A nanobody against a DUF473 domain-containing protein from Methanococcaceae

The target's sequence was: MKVVVLTGIAPEGISKLVNNHLYTFNLKNFTNIIAITSSLDIGDFVFLTEMPKEDTIPGTEGVIAQIKSLKIVTQKEKLPYNEETEYVIAKIQLEVVGYGACVEIMDSKELLPITATVKINSIYN

The starting nanobody was: QVQLVESGGGLVQAGGSLRLSCAASGSKIEDYDIGWYRQAPGKQRELVAAIDTDSDGTYADSVKGRFTLSRDNAKNTVYLQMNSLKPEDTAVYYCNVLSQGRYWGQGTQVTVSS

Co-folded model of the target and the binder:
Amino acid sequence: MKVVVLTGIAPEGISKLVNNHLYTFNLKNFTNIIAITSSLDIGDFVFLTEMPKEDTIPGTEGVIAQIKSLKIVTQKEKLPYNEETEYVIAKIQLEVVGYGACVEIMDSKELLPITATVKINSIYN
Amino acid sequence: QVQLVESGGGLVQAGGSLRLSCAASGSKIEDYDIGWYRQAPGKQRELVAAIDTDSDGTYADSVKGRFTLSRDNAKNTVYLQMNSLKPEDTAVYYCNVLSQGRYWGQGTQVTVSS
């Protein structure tokens, strides 16, 4: 199956998704935010890995999940002296579909999202 | 854009069999990974079986050993053979291209009586 890969996902978040079968991630990684805003919508499947983009290769294992909700938000962080900084967060709610591995990576040399051919090895139900 | 139509549902007694069909038009079904989904009343739609472009099938544990996927590319169709049917298999069954959940057919009703 040809899917967008969300890379560098925190192992704790993946564990919560696997254990609870539904989990909302707060993603800050620029490549993942580009993928979410340009290529993904509610109902689409994604492949999740803790591996960073540069380490996502054929044989990389991960979780196949379906997007249940999707929201882009700005979050404020307070700094000393009453200063604030703002950054973008993608809030993505995912439900486990199954598990699989990358077979082929359709990567670019730029900071673009990875698309991969993924072999589904098991279906969660 | 590929269009998929489900057929072959019906009423069957527990232990019986049905074969569902996923017929494609507008494109060759051989170019797509195909998933079969089901939705029981009041439940979310769930993937139960998937067949890749190499005709390799993957199954949910609840149907493994009872359901079998196959392709007939000459008829532009994917089949789901359902054997040893149980009342819990009662649902509307949908086929779709694997990896997208935006467009759905009407599905085909499968009812398994005890």
């Amino acid at each position: 199956m040809k899917v967008v890969v969300l890379t560098g996902i925190a192992p704790e978040g993946i564990s919560k998704l696997v254990n609870n079968h539904l989990y909302t991630f707060n993603l800050k990684n620029f490549t993942n935010i580009i993928a979410i805003t340009s290529s993904l919508d509610i109902g689409d499947f994604v492949f999740l890995t803790e591996m960073p983009k540069e380490d996502t290769i054929p044989g990389t294992e991960g979780v196949i999940a379906q997007i249940k909700s999707l929201k882009i938000v700005t979050q404020k962080e307070k700094l000393p002296y009453n200063e604030e900084t703002e950054y973008v967060i993608a809030k993505i709610q995912l439900e486990v579909v199954g598990y699989g591995a990358c077979v082929e990576i359709m990567d670019s040399k730029e900071l673009l999202p990875i698309t991969a051919t993924v072999k589904i090895n098991s279906i969660y139900n | 854009q590929v269009q998929l139509v489900e057929s072959g549902g019906g009423l069957v007694q527990a232990g019986g069999s049905l074969r569902l069909s996923c017929a494609a038009s507008g494109s060759k079904i051989e170019d797509y990974d195909i998933g079969w989904y089901r939705q029981a009343p009041g439940k979310q739609r769930e993937l139960v079986a998937a067949i890749d472009t190499d005709s390799d099938g993957t199954y949910a544990d609840s149907v493994k050993g009872r359901f079998t996927l196959s392709r007939d590319n000459a008829k532009n169709t994917v089949y789901l053979q359902m054997n040893s049917l149980k009342p819990e298999d009662t649902a509307v069954y949908y086929c779709n291209v694997l990896s997208q959940g935006r467009y759905w057919g009407q599905g085909t009703q499968v009812t398994v009586s005890s």

The site lay mostly on the target's strands, from Met1, Gly43, Asp44 and Phe45 across to the stretch from Val118 to Asn125. Numbering ran sequentially along each chain, with no antibody scheme. Nothing was measured in a lab: structures and outcomes alike were computed.

At the start, the binder's Asp33 in CDR1 and Leu98 in CDR3 held the target's Met1. Further along CDR3, Ser99 and Gly101 made backbone hydrogen bonds with the target's Phe45 and Gly43, and Arg102 paired with its Asp44. In CDR2, Asp52 and Asp56 formed salt bridges with the target's Lys119, while Thr58 lay along its Ile120 to Ile123. Framework residues met the target's Phe45, Ile123 and Asn125.

1. Carrying threonine in place of Gly101, the binder was predicted to bind worse than the starting design. This CDR3 glycine had bonded backbone to backbone with the target's Gly43, whereas threonine only grazed Gly43 and Asp44. The binder's Leu47 also lost its hydrogen bond to the target's Asn125. A branched side chain may have suited this close backbone approach poorly.

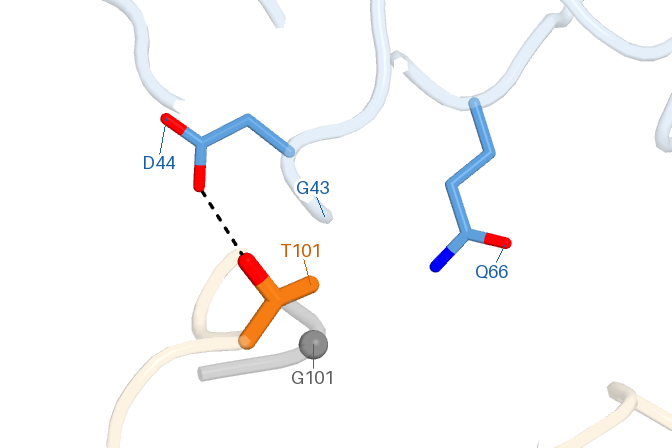
Threonine in place of Gly101 near the target's Gly43, Asp44 and Gln66, with the old side chain gray, the new one orange and target residues blue. Dashes in these pictures mark polar contacts in a single prediction; only those that persist from model to model count as bonds in the text.

2. Predicted binding after putting tyrosine in place of Asp52 and isoleucine in place of Leu98 deteriorated sharply. The aspartate had paired with the target's Lys119, and the leucine had rested on its Met1. The mutant could not be placed reliably on the target, so its new contacts were unknown and neither change could be singled out.

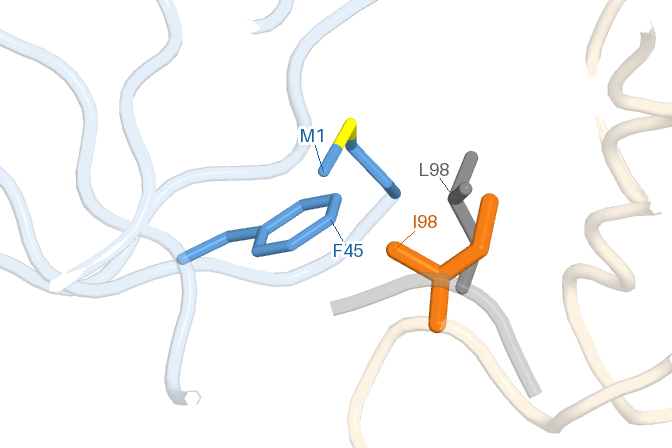
Isoleucine in place of Leu98, laid onto the earlier design's pose, with the target's Met1 and Phe45.

3. Leucine in place of Asp33, with isoleucine in place of Ala50 in CDR2, was computed to be strongly unfavorable. Asp33 had hydrogen-bonded to the backbone of the target's Met1, which a leucine side chain cannot do, and Ala50 had just brushed its Ile123. No dependable arrangement emerged, leaving the lost bond and the added bulk both as possible causes.

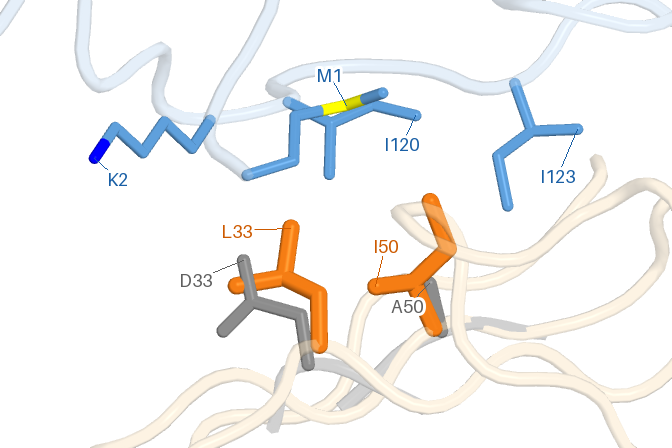
Leucine in place of Asp33 and isoleucine in place of Ala50, laid onto the earlier design's pose, with the target's Met1, Lys2, Ile120 and Ile123.

4. Given valine in place of Ala50 and tyrosine in place of Arg102, modelled binding dropped. Valine reached the target's Ile120, and tyrosine lay across its Asp41 to Asp44. But the arginine's salt bridge with Asp44 was gone, as was the bond from the binder's Gly101 to the target's Gly43. The added packing apparently did not repay those polar losses.

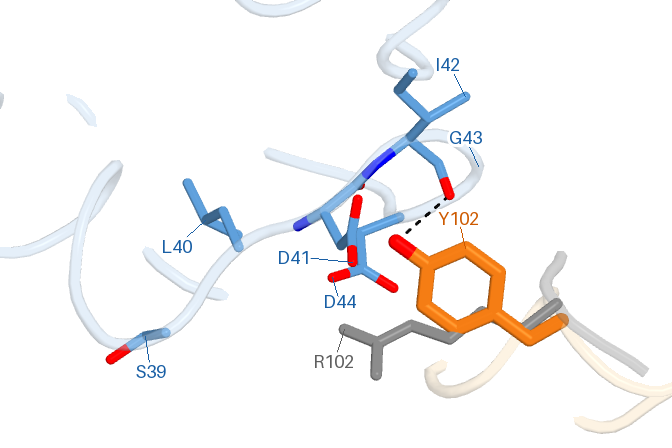
Tyrosine in place of Arg102, with the target's Ser39 through Asp44.

5. With proline in place of Ala50 and asparagine in place of Leu98, the binder was expected to bind far worse than the best design so far, and its position became uncertain. Proline removes a backbone hydrogen-bond donor and may have disturbed the nanobody's strand. Asparagine offered a polar group where leucine had covered the target's hydrophobic Met1. Either could have mattered.

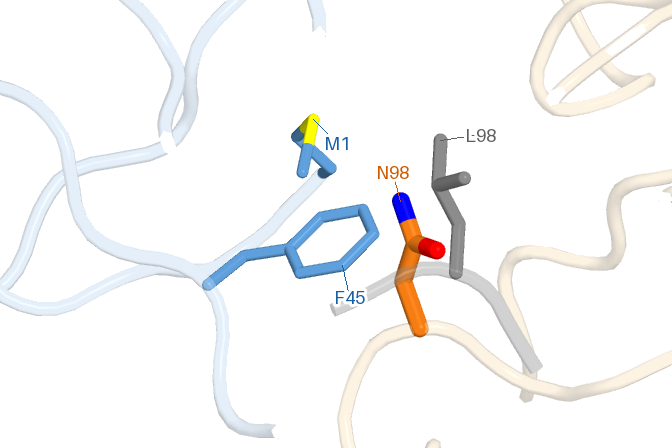
Asparagine in place of Leu98, laid onto the earlier design's pose, with the target's Met1 and Phe45.

6. After valine was put in place of both Thr58 and Ser99, predicted binding deteriorated greatly. Thr58 had hydrogen-bonded to the backbone of the target's Ile120 while touching Ser122 and Ile123. Valine has threonine's shape without its hydroxyl, and at position 99 it added branching beside the bond to the target's Phe45. With no trustworthy pose, these remained possible explanations only.

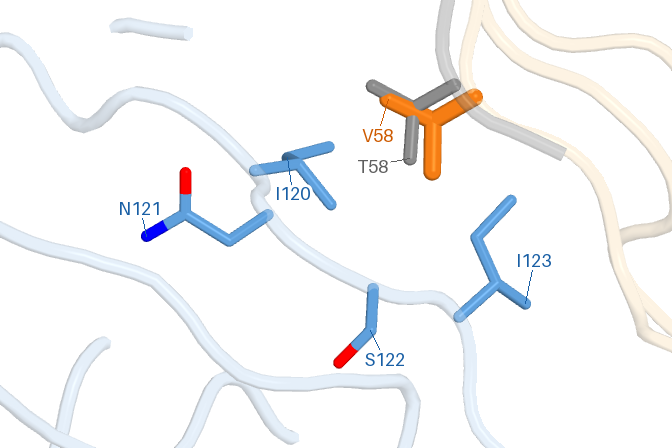
Valine in place of Thr58, with the target's Ile120, Asn121, Ser122 and Ile123.

7. Asparagine in place of Asp31, with lysine in place of Gln100, was computed to be favorable, and this mutant became the best design so far. Position 31 in CDR1 made no lasting contact either way. Lysine, like glutamine, only skimmed the target's Asp44, though its positive charge plausibly suited that acidic neighbor. The binder's Leu98 gained packing on the target's Phe45, and Ser99 on Met1, while Tyr37 lost Phe45 and Gly101 lost its bond to Gly43. Neither change could take sole credit.

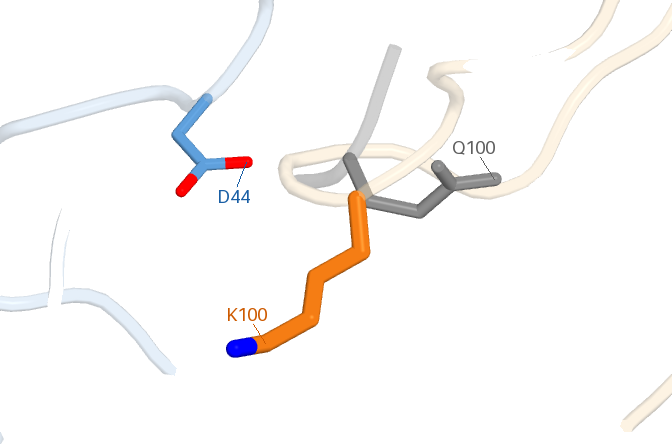
Lysine in place of Gln100, with the target's Asp44.

8. Given serine in place of Asp52 and phenylalanine in place of Leu98, expected binding fell steeply, and no convincing complex formed. Serine gave up a salt bridge with the target's Lys119. Leucine had by then been touching both Met1 and Phe45 of the target, where a rigid ring may not have fitted. The two effects could not be separated.

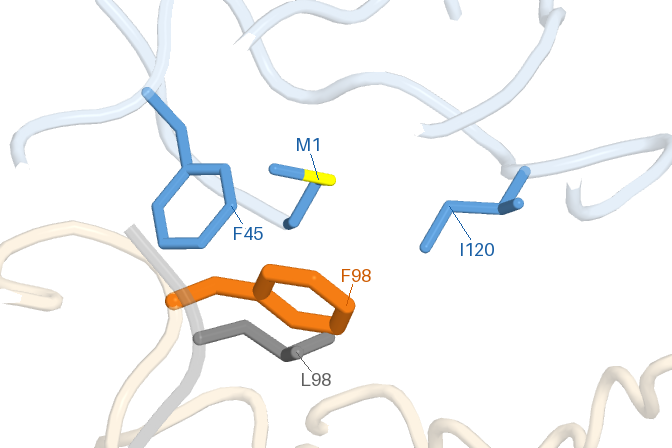
Phenylalanine in place of Leu98, with the target's Met1, Phe45 and Ile120.

9. Carrying isoleucine in place of Asp33 and alanine in place of Thr58, the binder was predicted to bind much worse than the best design so far. The old side chains had hydrogen-bonded to the target's backbone at Met1 and Ile120, and neither replacement could do so. Losing both anchors might explain it, although the mutant's placement was too uncertain to check.

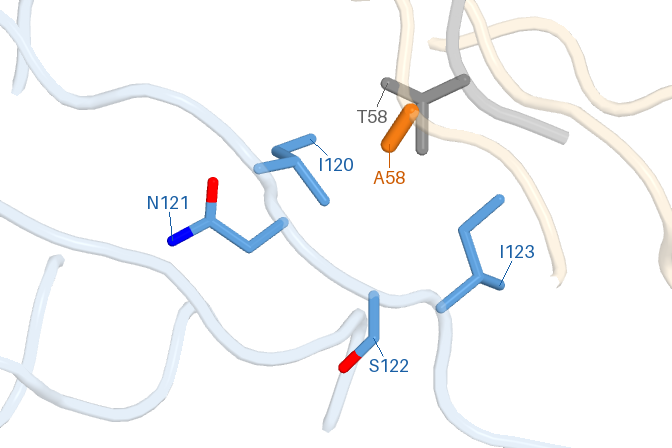
Alanine in place of Thr58, with the target's Ile120 through Ile123.

10. Modelled binding after putting glycine in place of Ser99 improved, and the change was carried forward. Glycine gave up serine's packing on the target's Met1 and Phe45 but kept the backbone bond with Phe45. At the target's Asn125, the binder's Asp61 took over from Glu46, Ala60 and Ser62. I would infer that having no side chain let CDR3 settle more comfortably against the target's strand.

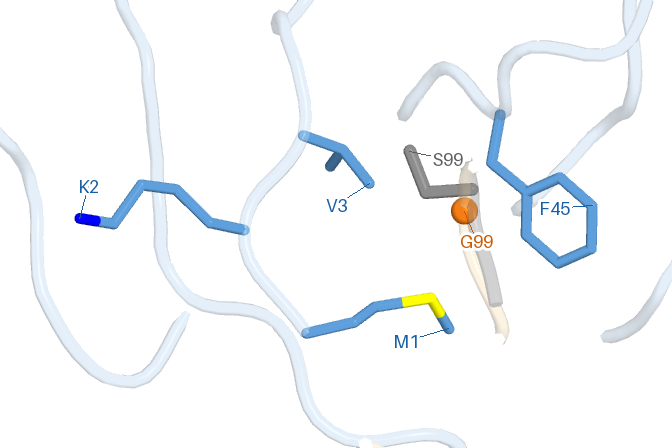
Glycine in place of Ser99, with the target's Met1, Lys2, Val3 and Phe45.

11. Serine in place of Gly99, with valine in place of Lys100, was computed to be highly unfavorable. Serine bonded to the backbone of the target's Lys2 instead of Phase45's. Lys100 had by then formed a salt bridge with the target's Asp44, whereas valine hardly reached Asp44 or Phe45. The binder's Arg102 picked up Asp44, and Glu46 replaced Asp61 at the target's Asn125, apparently without making up the difference.

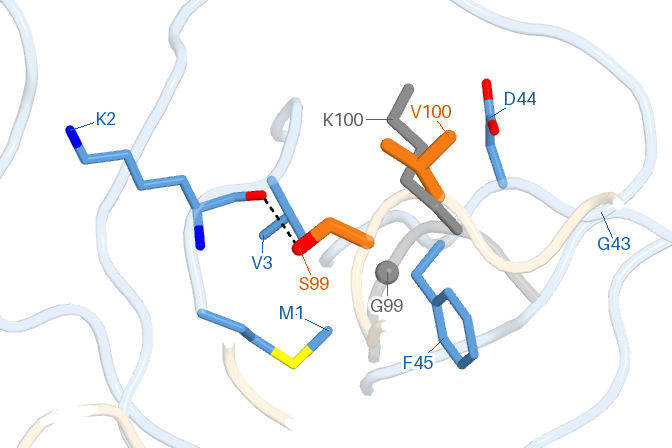
Serine in place of Gly99 and valine in place of Lys100, with the target's Met1 to Val3 and Gly43 to Phe45.

12. Given tyrosine in place of Gly99 and serine in place of Arg102, predicted binding dropped a long way, and the pose became unreliable. Arg102 had been making only glancing contact with the target's Asp41 and Ile42. That made a large ring beside the backbone bond to the target's Phe45 the likelier cause, though it was not tested alone.

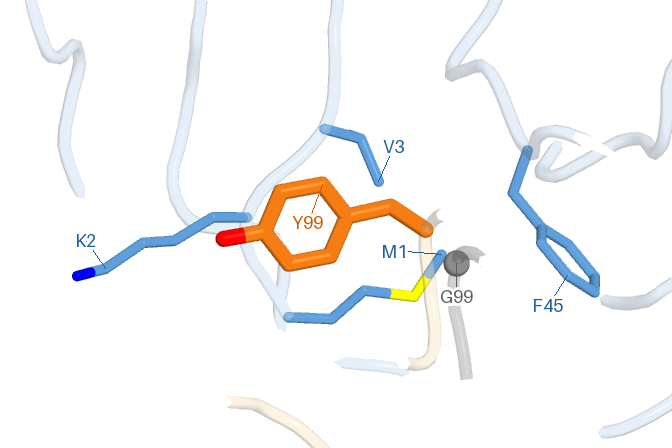
Tyrosine in place of Gly99, with the target's Met1, Lys2, Val3 and Phe45.

13. With glycine in place of both Asp52 and Ser55, the binder was predicted to bind better, and this became the best design so far. Neither glycine held a steady contact, nor had Ser55. The salt bridge from Asp52 to the target's Lys119 disappeared, but the binder's Asp54 formed one instead. Perhaps a more flexible CDR2 let that aspartate turn toward the lysine. Asp52 was thus dispensable here, which cast more suspicion on the earlier changes to Leu98.

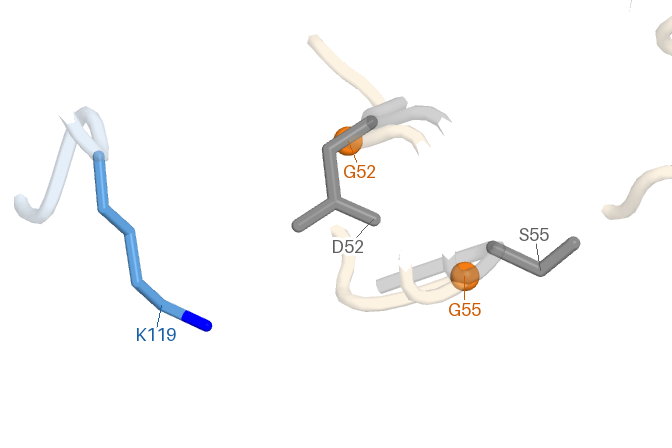
Glycine in place of Asp52 and Ser55, with the target's Lys119.

14. Expected binding after putting phenylalanine in place of Tyr59 remained comparable, and the tyrosine stayed. Both versions of this CDR2 residue only brushed the target's Ile123, so the hydroxyl seemed to contribute little.

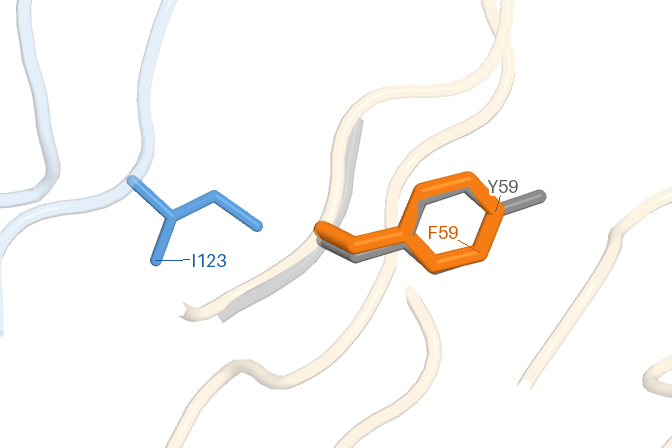
Phenylalanine in place of Tyr59, with the target's Ile123.

15. Tryptophan in place of Tyr59, with arginine in place of Gly99, was computed to be very unfavorable, and no credible pose was found. Tyr59 had been marginal to the interface, whereas Gly99 bonded directly to the target's Phe45. Crowding by arginine would fit the other mutants at position 99, but the tryptophan could not be ruled out.

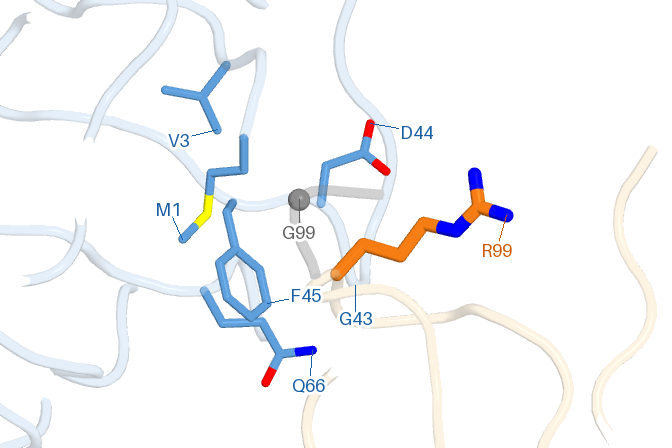
Arginine in place of Gly99, laid onto the earlier design's pose, with the target's Met1, Val3, Gly43, Asp44, Phe45 and Gln66.

16. Given only serine in place of Gly99, modelled binding dropped sharply. Serine kept the backbone bond with the target's Phe45 and added packing there. The binder also gained contacts from Ala60 and Ser62 to the target's Asn125, and from Arg102 to its Asp41. However, Lys100 lost its packing on the target's Asp44, and Gly101 lost its hydrogen bond to that residue. Even a small side chain here appeared to unseat its neighbors in the loop.

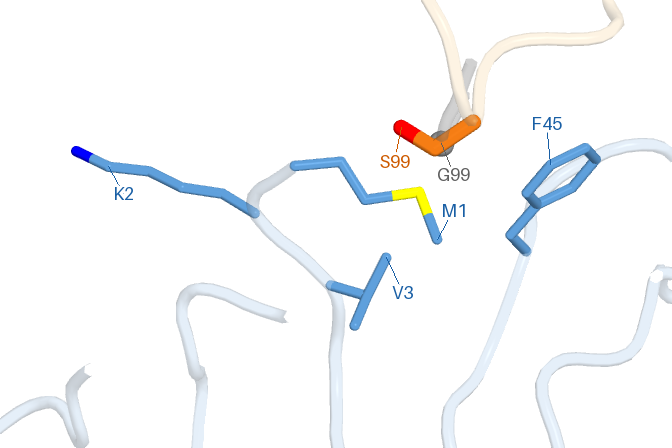
Serine in place of Gly99, with the target's Met1, Lys2, Val3 and Phe45.

17. Carrying leucine in place of Asp33 and glutamine in place of Lys100, the binder was predicted to bind far worse than the best design so far. These changes removed the group that bonded to the backbone of the target's Met1 and the charge that paired with its Asp44. The mutant had no well-defined placement, and the share of each loss was unknown.

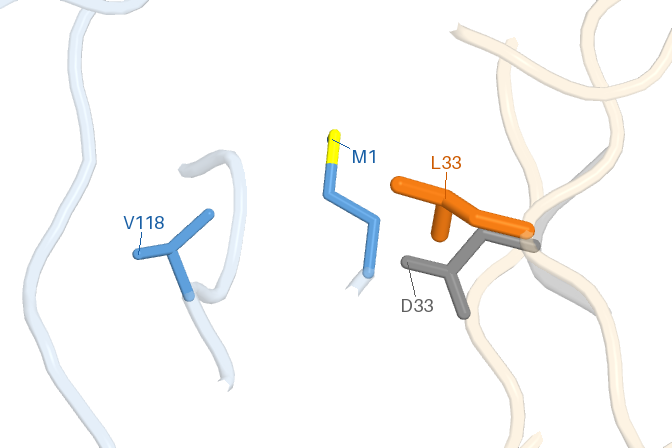
Leucine in place of Asp33, laid onto the earlier design's pose, with the target's Met1 and Val118.

The best design overall was mutant 13, with a confidently modelled interface and predicted binding far better than at the start. It carried asparagine in place of Asp31, lysine in place of Gln100, and glycine in place of Asp52, Ser55 and Ser99.

Its sequence was: QVQLVESGGGLVQAGGSLRLSCAASGSKIENYDIGWYRQAPGKQRELVAAIGTDGDGTYADSVKGRFTLSRDNAKNTVYLQMNSLKPEDTAVYYCNVLGKGRYWGQGTQVTVSS

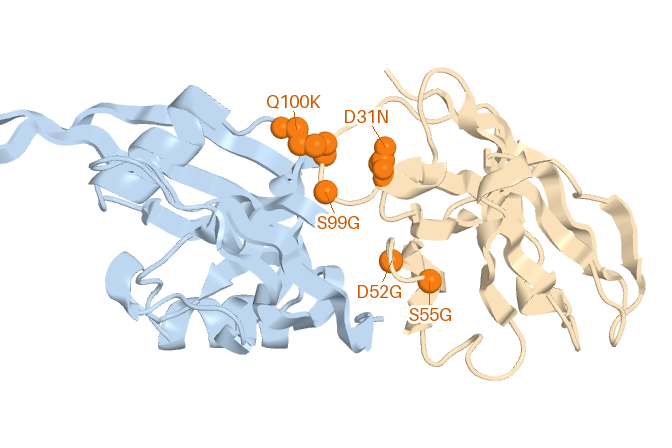
The whole final complex, with the target pale blue, the binder pale orange and the side chains that differ from the start as orange spheres.

So what did this target want? The predictions favored a CDR3 lying backbone to backbone with the target's Gly43 to Phe45. That meant glycine at binder positions 99 and 101, the preferences best supported by single changes, with lysine between them facing the target's Asp44. They favored a leucine at 98 over the target's Met1 and Phe45, and acidic side chains, here Asp54 and Asp56, around its Lys119. The binder's Asp33 and Thr58 supplied hydrogen bonds to the target's backbone at Met1 and Ile120, while Thr58 and Leu47 covered its Ile123.

The predictions argued against adding side chains at binder positions 99 and 101. Less certainly, because those changes came in pairs, they also argued against nonpolar residues at 33 or 58, replacing Leu98, enlarging Ala50 and removing the charge at 100.